# A nanobody against a fungal 4'-phosphopantetheinyl transferase

A tryptophan, set in a helical turn between a threonine and a lysine, was the landmark of this site. It belonged to the target, a 4'-phosphopantetheinyl transferase domain-containing protein from Agaricomycetes, and the binder was a 124-residue nanobody (VHH).

Target sequence: MTILGVGVDVLQLSRITSLMSRRTPERMALRILNSHELRLWSALPPDGAQRMRYIAVRWAIKEAAYKAIYHVVKPTWKELSYRTIEGQGSKPFLIYEPLDITEAVKLGQLHASVSHDGDYVFATVIAEAREDALSYVSRYLNLRPLHERARLTLS

Starting nanobody: QVQLVESGGGLVQPGGSLRLSCAASGFDLELTALNWVRQPPGKGLEWVSGISLFFGTTVYADSVEGRFTIIRDNDKKMVYLQMTSLKTEDTAVYYCAKDPPHGFVGPWLDFDHEGQGTQVTVSS

Here is the predicted structure of the unmutated complex.
């Protein structure tokens, strides 16, 4: 295993709370969450801390991911996903899903960890060196239900 | 309509200070990554500094780190570049540039909007 990069990010939750009180939370979510993440976010209680925490975690982890990989690929907020595999253990994972497959094969697996302490979220991302294209395609197909893939392609 | 208007350029001696301003309109400044880029005489564009959306994480080119500070004022819809310890090598036209939607701030020259620029001349 070869480490391609490491990224860290620390986020103060009260800054997210302040931003959301000045803007509609939907505008923040639309900016950084992809359609899969946005669907899950919309299912959370609308006035609860869970919606804020969901955004804060994804912001911190995607910022850390960017820092780990930007010297190899040019990611967008929407091309990064932090989610769980349905029906498997509950440990979430981070994946880079660019529209241009030539960008996807430049990276291997992304490893992510998030910790909370008081008003802070701490995210760490480790990026592995590239894997072959067949391994990436296999992982990508196993992570998406077919009906979600169809919706994404219609956008 | 997205507009970026730079100002504050001028003639300054080596070791001097200058603050550039960028008036931003037509988009939500807090939700957008913004950059300063420059073009020295007879050279191509060079990325100088950027500020990320939301929390304003700042990034700097190695050549300016420690001397330049990028600042965002969401209430005034302004982005500034505070320049200190100026060198003759800092002579350039400086542009304020907006990243494409959903982009991270970074050392790329792939912007969807930029202003007309402001001239900075560092000379004795």
């Amino acid at each position: 295993m070869t480490i391609l990069g490491v990224g860290v990010d620390v986020l103060q939750l009260s800054r997210i709370t302040s931003l959301m009180s000045r803007r509609t939370p939907e505008r923040m979510a639309l900016r950084i969450l992809n359609s899969h993440e946005l669907r899950l976010w919309s299912a959370l209680p609308p006035d609860g801390a869970q919606r804020m925490r969901y955004i804060a975690v994804r912001w911190a982890i995607k910022e850390a991911a960017y820092k780990a990989i930007y010297h190899v690929v040019k990611p967008t907020w929407k091309e990064l996903s932090y989610r769980t595999i349905e029906g498997q253990g509950s440990k979430p994972f981070l994946i880079y899903e660019p529209l241009d497959i030539t960008e996807a094969v430049k990276l291997g697996q992304l490893h992510a960890s998030v910790s909370h302490d008081g008003d802070y979220v701490f995210a760490t991302v480790i990026a592995e060196a590239r894997e072959d294209a067949l391994s990436y395609v296999s992982r990508y197909l196993n992570l998406r239900p077919l009906h979600e893939r169809a919706r994404l392609t219609l956008s | 309509q997205v507009q970026l208007v730079e100002s504050g350029g001028g003639l300054v001696q080596p070791g001097g200070s200058l603050r550039l301003s960028c008036a931003a309109s037509g988009f939500d400044l807090e939700l957008t990554a913004l950059n300063w880029v420059r073009q020295p005489p007879g050279k191509g564009l060079e990325w100088v500094s950027g500020i990320s959306l939301f929390f304003g994480t700042t990034v700097y080119a190695d050549s300016v780190e420690g001397r330049f500070t990028i600042i965002r004022d969401n209430d005034k819809k302004m982005v500034y570049l505070q320049m200190t310890s100026l060198k003759t090598e800092d002579t350039a036209v400086y542009y304020c540039a907006k990243d494409p939607p959903h982009g991270f701030v970074g050392p790329w020259l792939d912007f969807d909007h930029e202003g007309q620029g402001t001239q900075v001349t560092v000379s004795s």

All structures, and every verdict on whether a mutation helped, hurt or preserved binding, were computed rather than measured. Numbering runs sequentially along each chain, without an antibody scheme. Each step was made on the best variant so far, the working design, and compared with it.

## The CDR3 loop

Between the starting design and its P107Y variant, the better predicted binder was the start. The mutation put a large aromatic side chain in place of a proline in CDR3, the nanobody's third binding loop. Proline may have restrained the loop, but neither version was placed reliably enough on the target to tell.

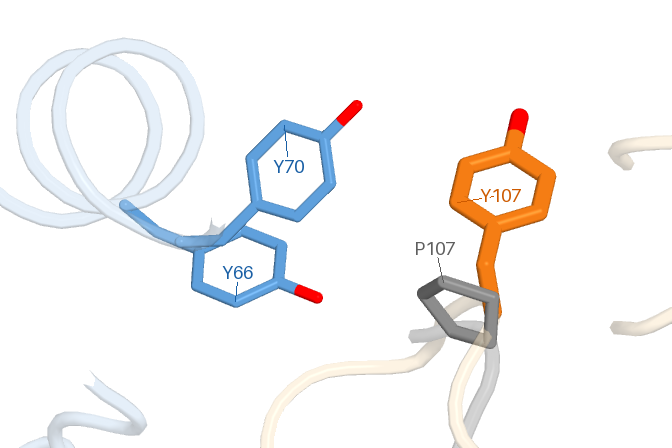
P107Y near the target's Tyr66 and Tyr70, with the old side chain in gray, the new one in orange and target residues in blue. Here and below, any dashes link polar atoms that lie close in one sampled model; the discussion ignores those that don't recur across predictions.

G106L appeared to impair predicted binding. Glycine allows backbone turns that leucine adopts poorly, which could matter in the middle of CDR3. With both binding modes uncertain, that remained a conjecture.

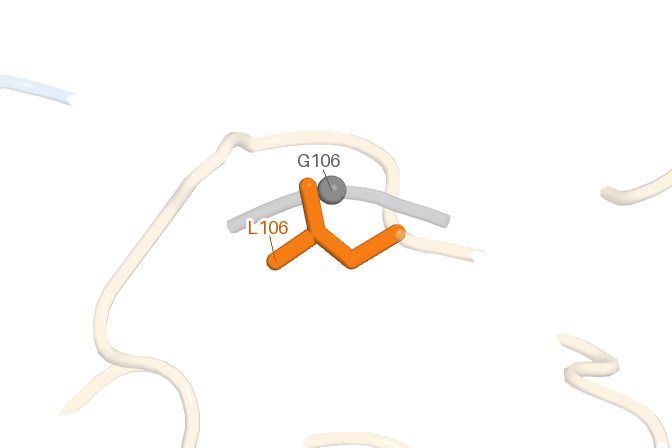
G106L, with the old binder overlaid on the new pose and no target residue near enough to draw.

F104S+V105L, in the same loop, disfavored binding in the model. It exchanged an aromatic ring for a small polar group and lengthened the adjacent hydrophobic side chain. No dependable contacts were available to separate the two effects.

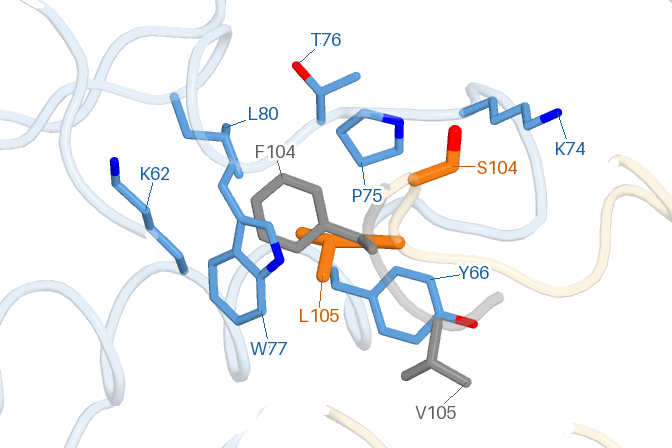
F104S+V105L, with the old binder overlaid on the new pose, near the target's Lys62, Tyr66, Pro75 and Trp77.

In the model, S52V+F104E appeared to leave the nanobody worse at binding. The pair removed a hydroxyl from CDR2 and put a charge in place of the CDR3 ring. The orientation on the target was again unresolved, and either mutation could have been responsible.

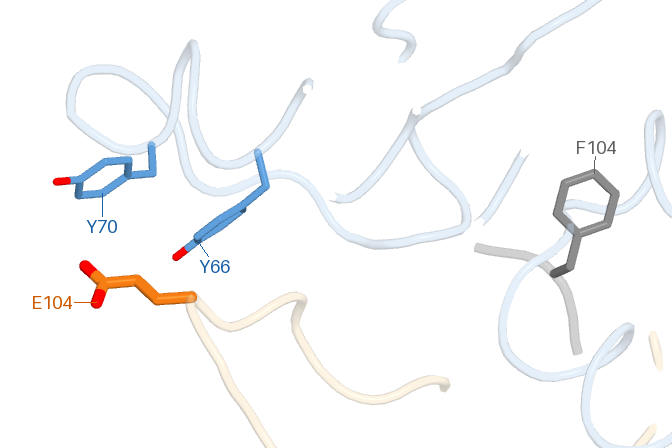
F104E, with the old binder overlaid on the new pose, beside the target's Tyr66 and Tyr70.

With F104I, the nanobody was expected to bind less tightly, so the start remained the working design. There were still no trustworthy contacts, but the loss with isoleucine suggested that hydrophobicity alone was insufficient at this position.

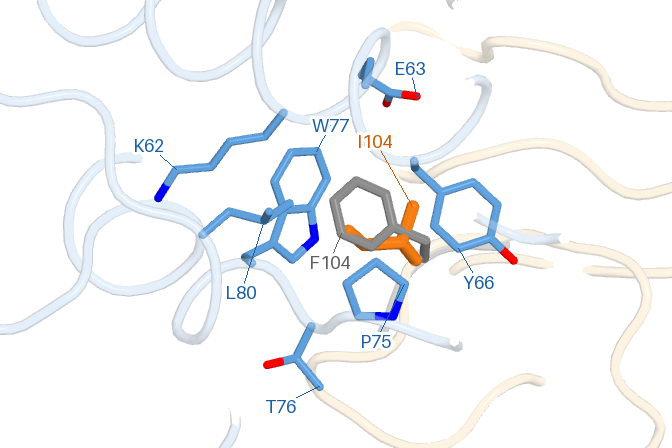
F104I among the target's Lys62, Tyr66, Pro75, Trp77 and Leu80.

## CDR2 and the helical face

Of the working design and the F54G variant, the better predicted binder was the variant, which was carried forward. The nanobody now had a well-defined placement, with Gly54 only grazing the target's Leu19 and Trp59. Since glycine offered so little contact, a plausible reading was that phenylalanine had crowded these helices or restricted the CDR2 turn.

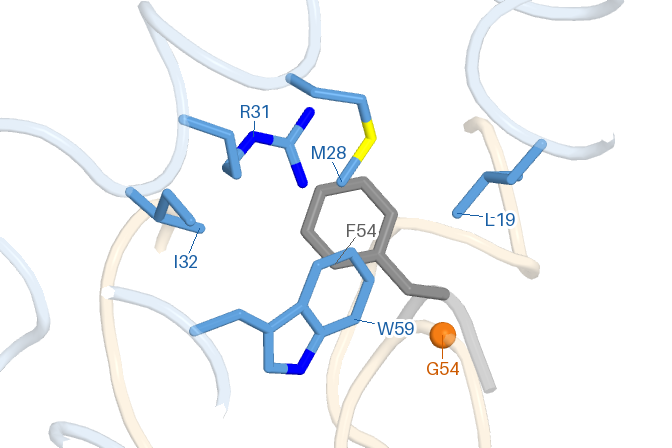
F54G near the target's Leu19, Met28, Arg31, Ile32 and Trp59.

F55W+F104L appeared to impair modelled binding severely. In the working design, Phe55 had rested on the target's Arg15, Ile16 and Trp59, while Phe104 had sat among the target's Lys62, Tyr66, Pro75, Thr76, Trp77 and Leu80. With one ring enlarged and the other removed, the complex could no longer be modelled reliably, and the loss could not be assigned to either alone.

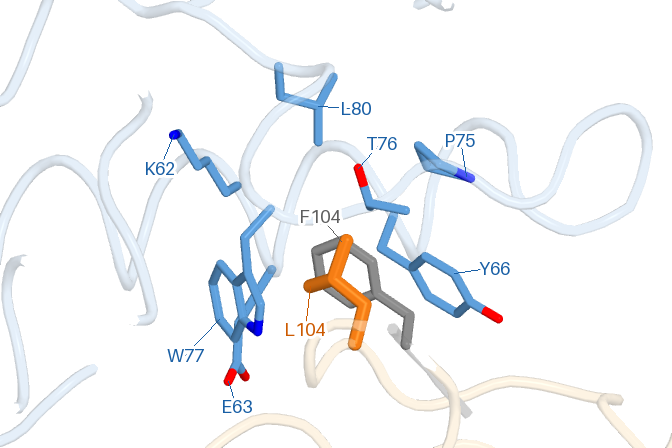
F104L surrounded by the target's Lys62, Tyr66, Thr76, Trp77 and Leu80.

## The arginine-rich rim

E30W, in CDR1, favored predicted binding and entered the working design. Glu30 had touched the target's Leu19 and formed salt bridges with its Arg22 and Arg23. Trp30 gave up those bridges and lay against Leu19, Arg23 and Met28. The binder's Leu53 also reached Met28, and its Asp75 replaced its Asp28 as a salt-bridge partner of Arg23. A broad ring seemed to suit the nonpolar patch among these arginines better than an acid did.

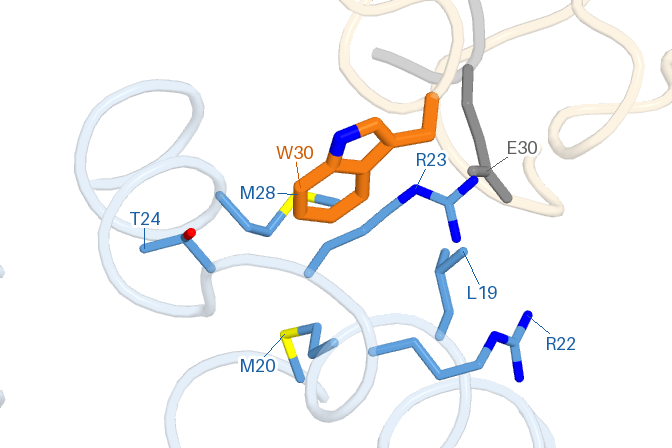
E30W beside the target's Leu19, Arg22, Arg23 and Met28.

In the model, W30E+W108R left the nanobody far worse at binding. Glu30 recovered its salt bridges but lost the target's Met28, undoing the previous step. In CDR3, Trp108 had covered the target's Tyr70, Lys74 and Pro75, whereas Arg108 held only Lys74, adding a hydrogen bond to its backbone. The polar contacts apparently did not repay the lost aromatic packing.

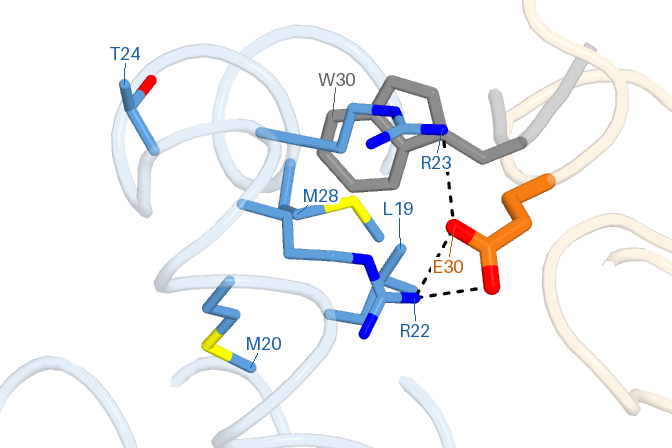
W30E near the target's Leu19, Arg22, Arg23 and Met28.

With H102G, the nanobody was expected to bind about as tightly, and the working design kept its histidine. That CDR3 residue had leaned on the target's Arg31 and Lys78 and hydrogen-bonded to the Arg31 backbone. Glycine retained only the backbone-to-backbone bond with the target's Trp77, suggesting that the side chain added little overall.

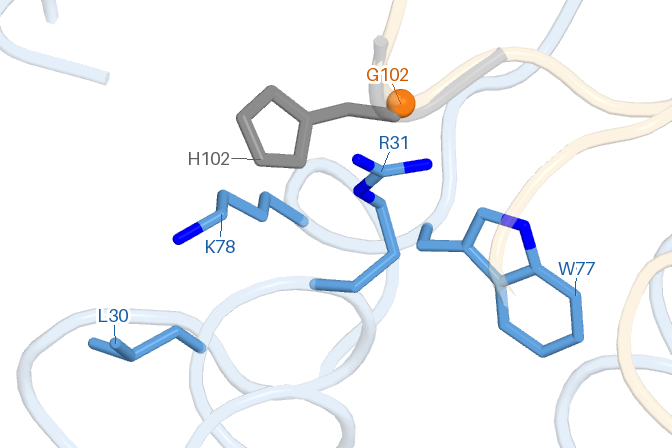
H102G with the target's Leu30, Arg31, Trp77 and Lys78.

Of the working design and the W30D+H102G variant, the predictions preferred the working design. Like glutamate, Asp30 paired with the target's Arg22 and Arg23 but missed Met28, and the binder's Leu53 lost Met28 too. Gly102 kept its backbone bond. Because H102G alone had been neutral, replacing the tryptophan was the likely cause.

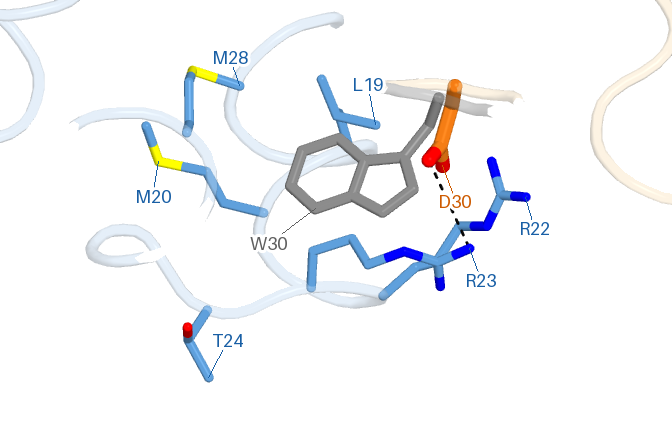
W30D next to the target's Leu19, Arg22, Arg23 and Met28.

## The central helix and its flanks

T32Y+V105P appeared to improve predicted binding greatly, and both mutations were kept. In CDR1, Tyr32 lay against the target's Arg31, which threonine had only brushed. In CDR3, Pro105 preserved valine's packing and backbone hydrogen bond with the target's Tyr66. Aromatic rings pair well with arginine, and proline may have stiffened the loop in a useful shape, but neither mutation was tried alone.

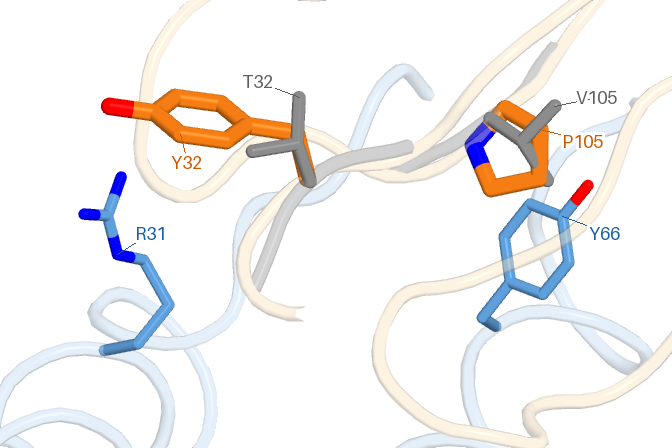
T32Y+V105P with the target's Arg31 and Tyr66.

F104M, within CDR3, strongly disfavored computed binding. Methionine still met the target's Tyr66, Pro75, Thr76 and Trp77, but lost Lys62 and Leu80. A flexible chain seemed unable to fill this pocket as the flat ring had, a reading consistent with every other variant that replaced Phe104.

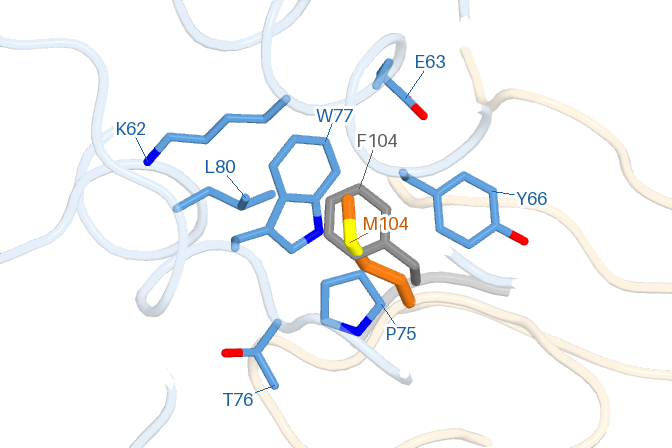
F104M amid the target's Lys62, Tyr66, Pro75, Thr76, Trp77 and Leu80.

In the model, L34M+G56H left the nanobody better at binding, and the pair joined the working design. Gly56 had scarcely reached the target's Glu63. His56 hydrogen-bonded to the target's Asp9 and packed against Asp9, Leu11, Trp59 and Glu63, spanning a strand and a helix, while the binder's Phe55 gained contact with Trp59. Position 34 made no lasting target contact with either side chain, although an effect through the nanobody's own fold remained possible.

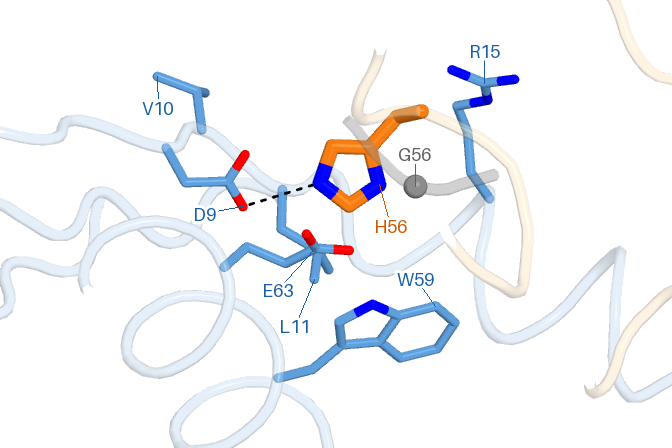
G56H near the target's Asp9, Leu11, Trp59 and Glu63.

With P105W+D110S, the nanobody was expected to bind far less tightly. Trp105 kept the contacts with the target's Tyr66, touched Lys67 and hydrogen-bonded to Glu63. However, Ser110 lost aspartate's salt bridge to the target's Lys74, and the binder's Trp30 and Phe55 both shed some packing. The missing charge, the loss of proline's rigidity or displacement by the larger ring could each have outweighed the new contacts.

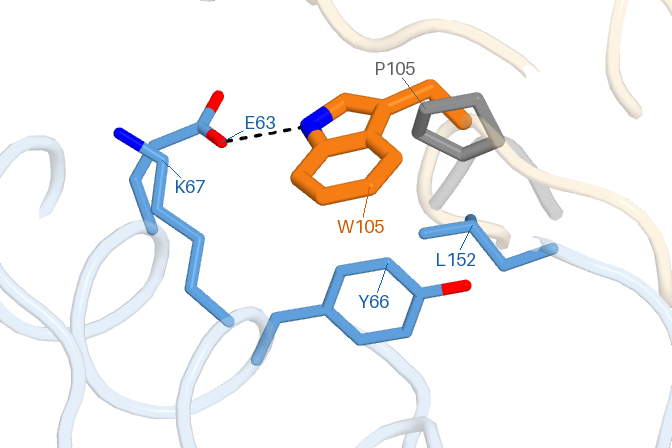
P105W beside the target's Glu63, Tyr66, Lys67 and Leu152.

Between the working design and the W30M+S52M variant, the better predicted binder was the working design. Trp30 by then covered the target's Leu19, Met20, Arg23, Arg27 and Met28, and methionine failed to hold Met20 and Arg27. Met52 traded serine's hydrogen bond to the target's Glu63 for packing against Glu63 and Tyr66. The hydrogen bond from the binder's His56 also moved from the target's Asp9 to Arg15. Either mutation could have caused the decline.

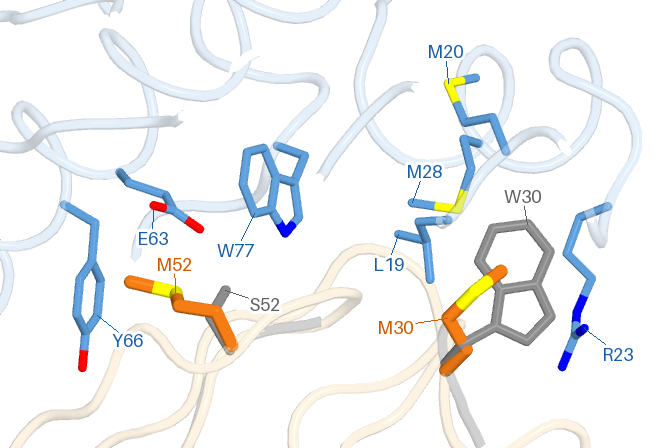
W30M+S52M with the target's Leu19, Met20, Arg23, Met28, Glu63 and Tyr66.

## The strand and loop at the edges

H56D+H102G appeared to have essentially no effect on predicted binding and was not adopted. Asp56 made no persistent target contact, Gly102 kept only its backbone bond to the target's Trp77, and the binder's Phe55 picked up the target's Leu11. The contacts did not readily explain this tolerance, which cautioned against crediting His56 alone for the gain from L34M+G56H.

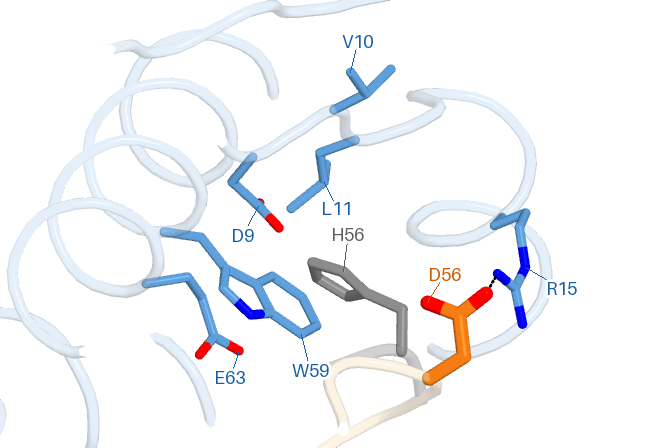
H56D near the target's Asp9, Leu11, Arg15, Trp59 and Glu63.

H102G+W108R, both in CDR3, disfavored modelled binding. Gly102 behaved as before. Arg108 stayed on the target's Lys74 but lost Tyr70 and Pro75, and its new salt bridge with the target's Glu103 came with a nearby like charge, the target's Lys106. Given the earlier tolerance of H102G, losing the tryptophan was the more probable cause.

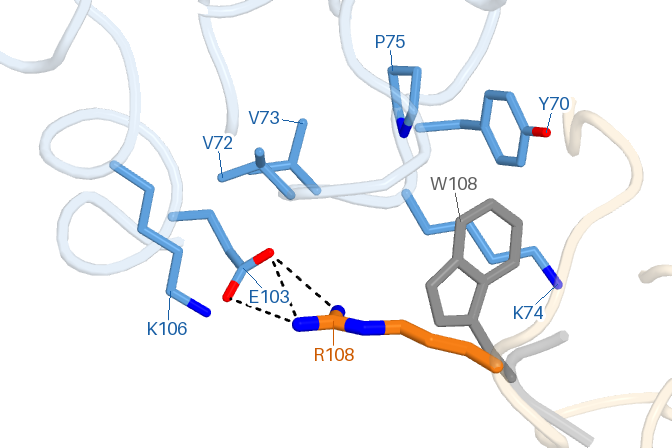
W108R among the target's Tyr70, Lys74, Pro75, Glu103 and Lys106.

## The interface as a whole

The best design carried E30W+T32Y+L34M+F54G+G56H+V105P. It was predicted to bind far better than the start, with a confidently modelled interface.

Final sequence: QVQLVESGGGLVQPGGSLRLSCAASGFDLWLYAMNWVRQPPGKGLEWVSGISLGFHTTVYADSVEGRFTIIRDNDKKMVYLQMTSLKTEDTAVYYCAKDPPHGFPGPWLDFDHEGQGTQVTVSS

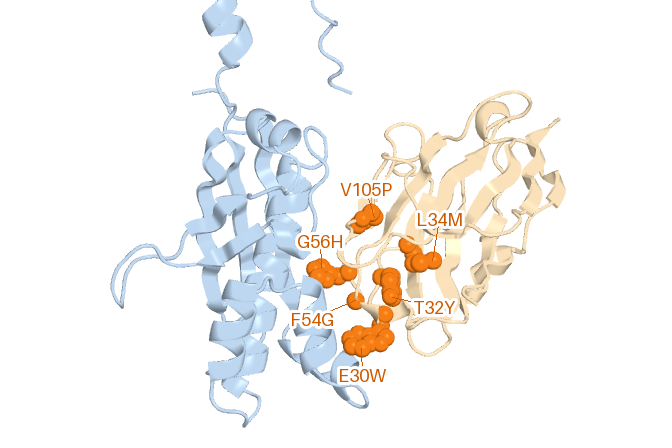
The final complex, with the target in pale blue, the binder in pale orange and side chains that differ from the start as orange spheres.

The predictions favored aromatic side chains on the target's nonpolar patches. The clearest cases were the binder's Phe104, in the pocket lined by the target's Tyr66 and Trp77, and its Trp30, over the target's Leu19 and Met28. Paired mutations also supported Trp108 against the target's Tyr70 and Pro75 and, less certainly, Phe55 against its Ile16 and Trp59.

Around those anchors, the models preferred glycine at binder position 54, Tyr32 together with Pro105, and Met34 together with His56. Ser52 and Asp110 supplied polar partners for the target's Glu63 and Lys74, though neither was tested alone. Position 102 tolerated glycine, which kept the backbone bond, and position 56 tolerated aspartate alongside it.

The predictions argued against replacing the ring at 104, putting an acid at 30 or arginine at 108, and having phenylalanine at 54. Leucine at 106 and tyrosine at 107 also fared worse, though only the starting background was examined. Although the site was rich in charged residues, variants that traded aromatic packing for salt bridges were consistently predicted to bind less well.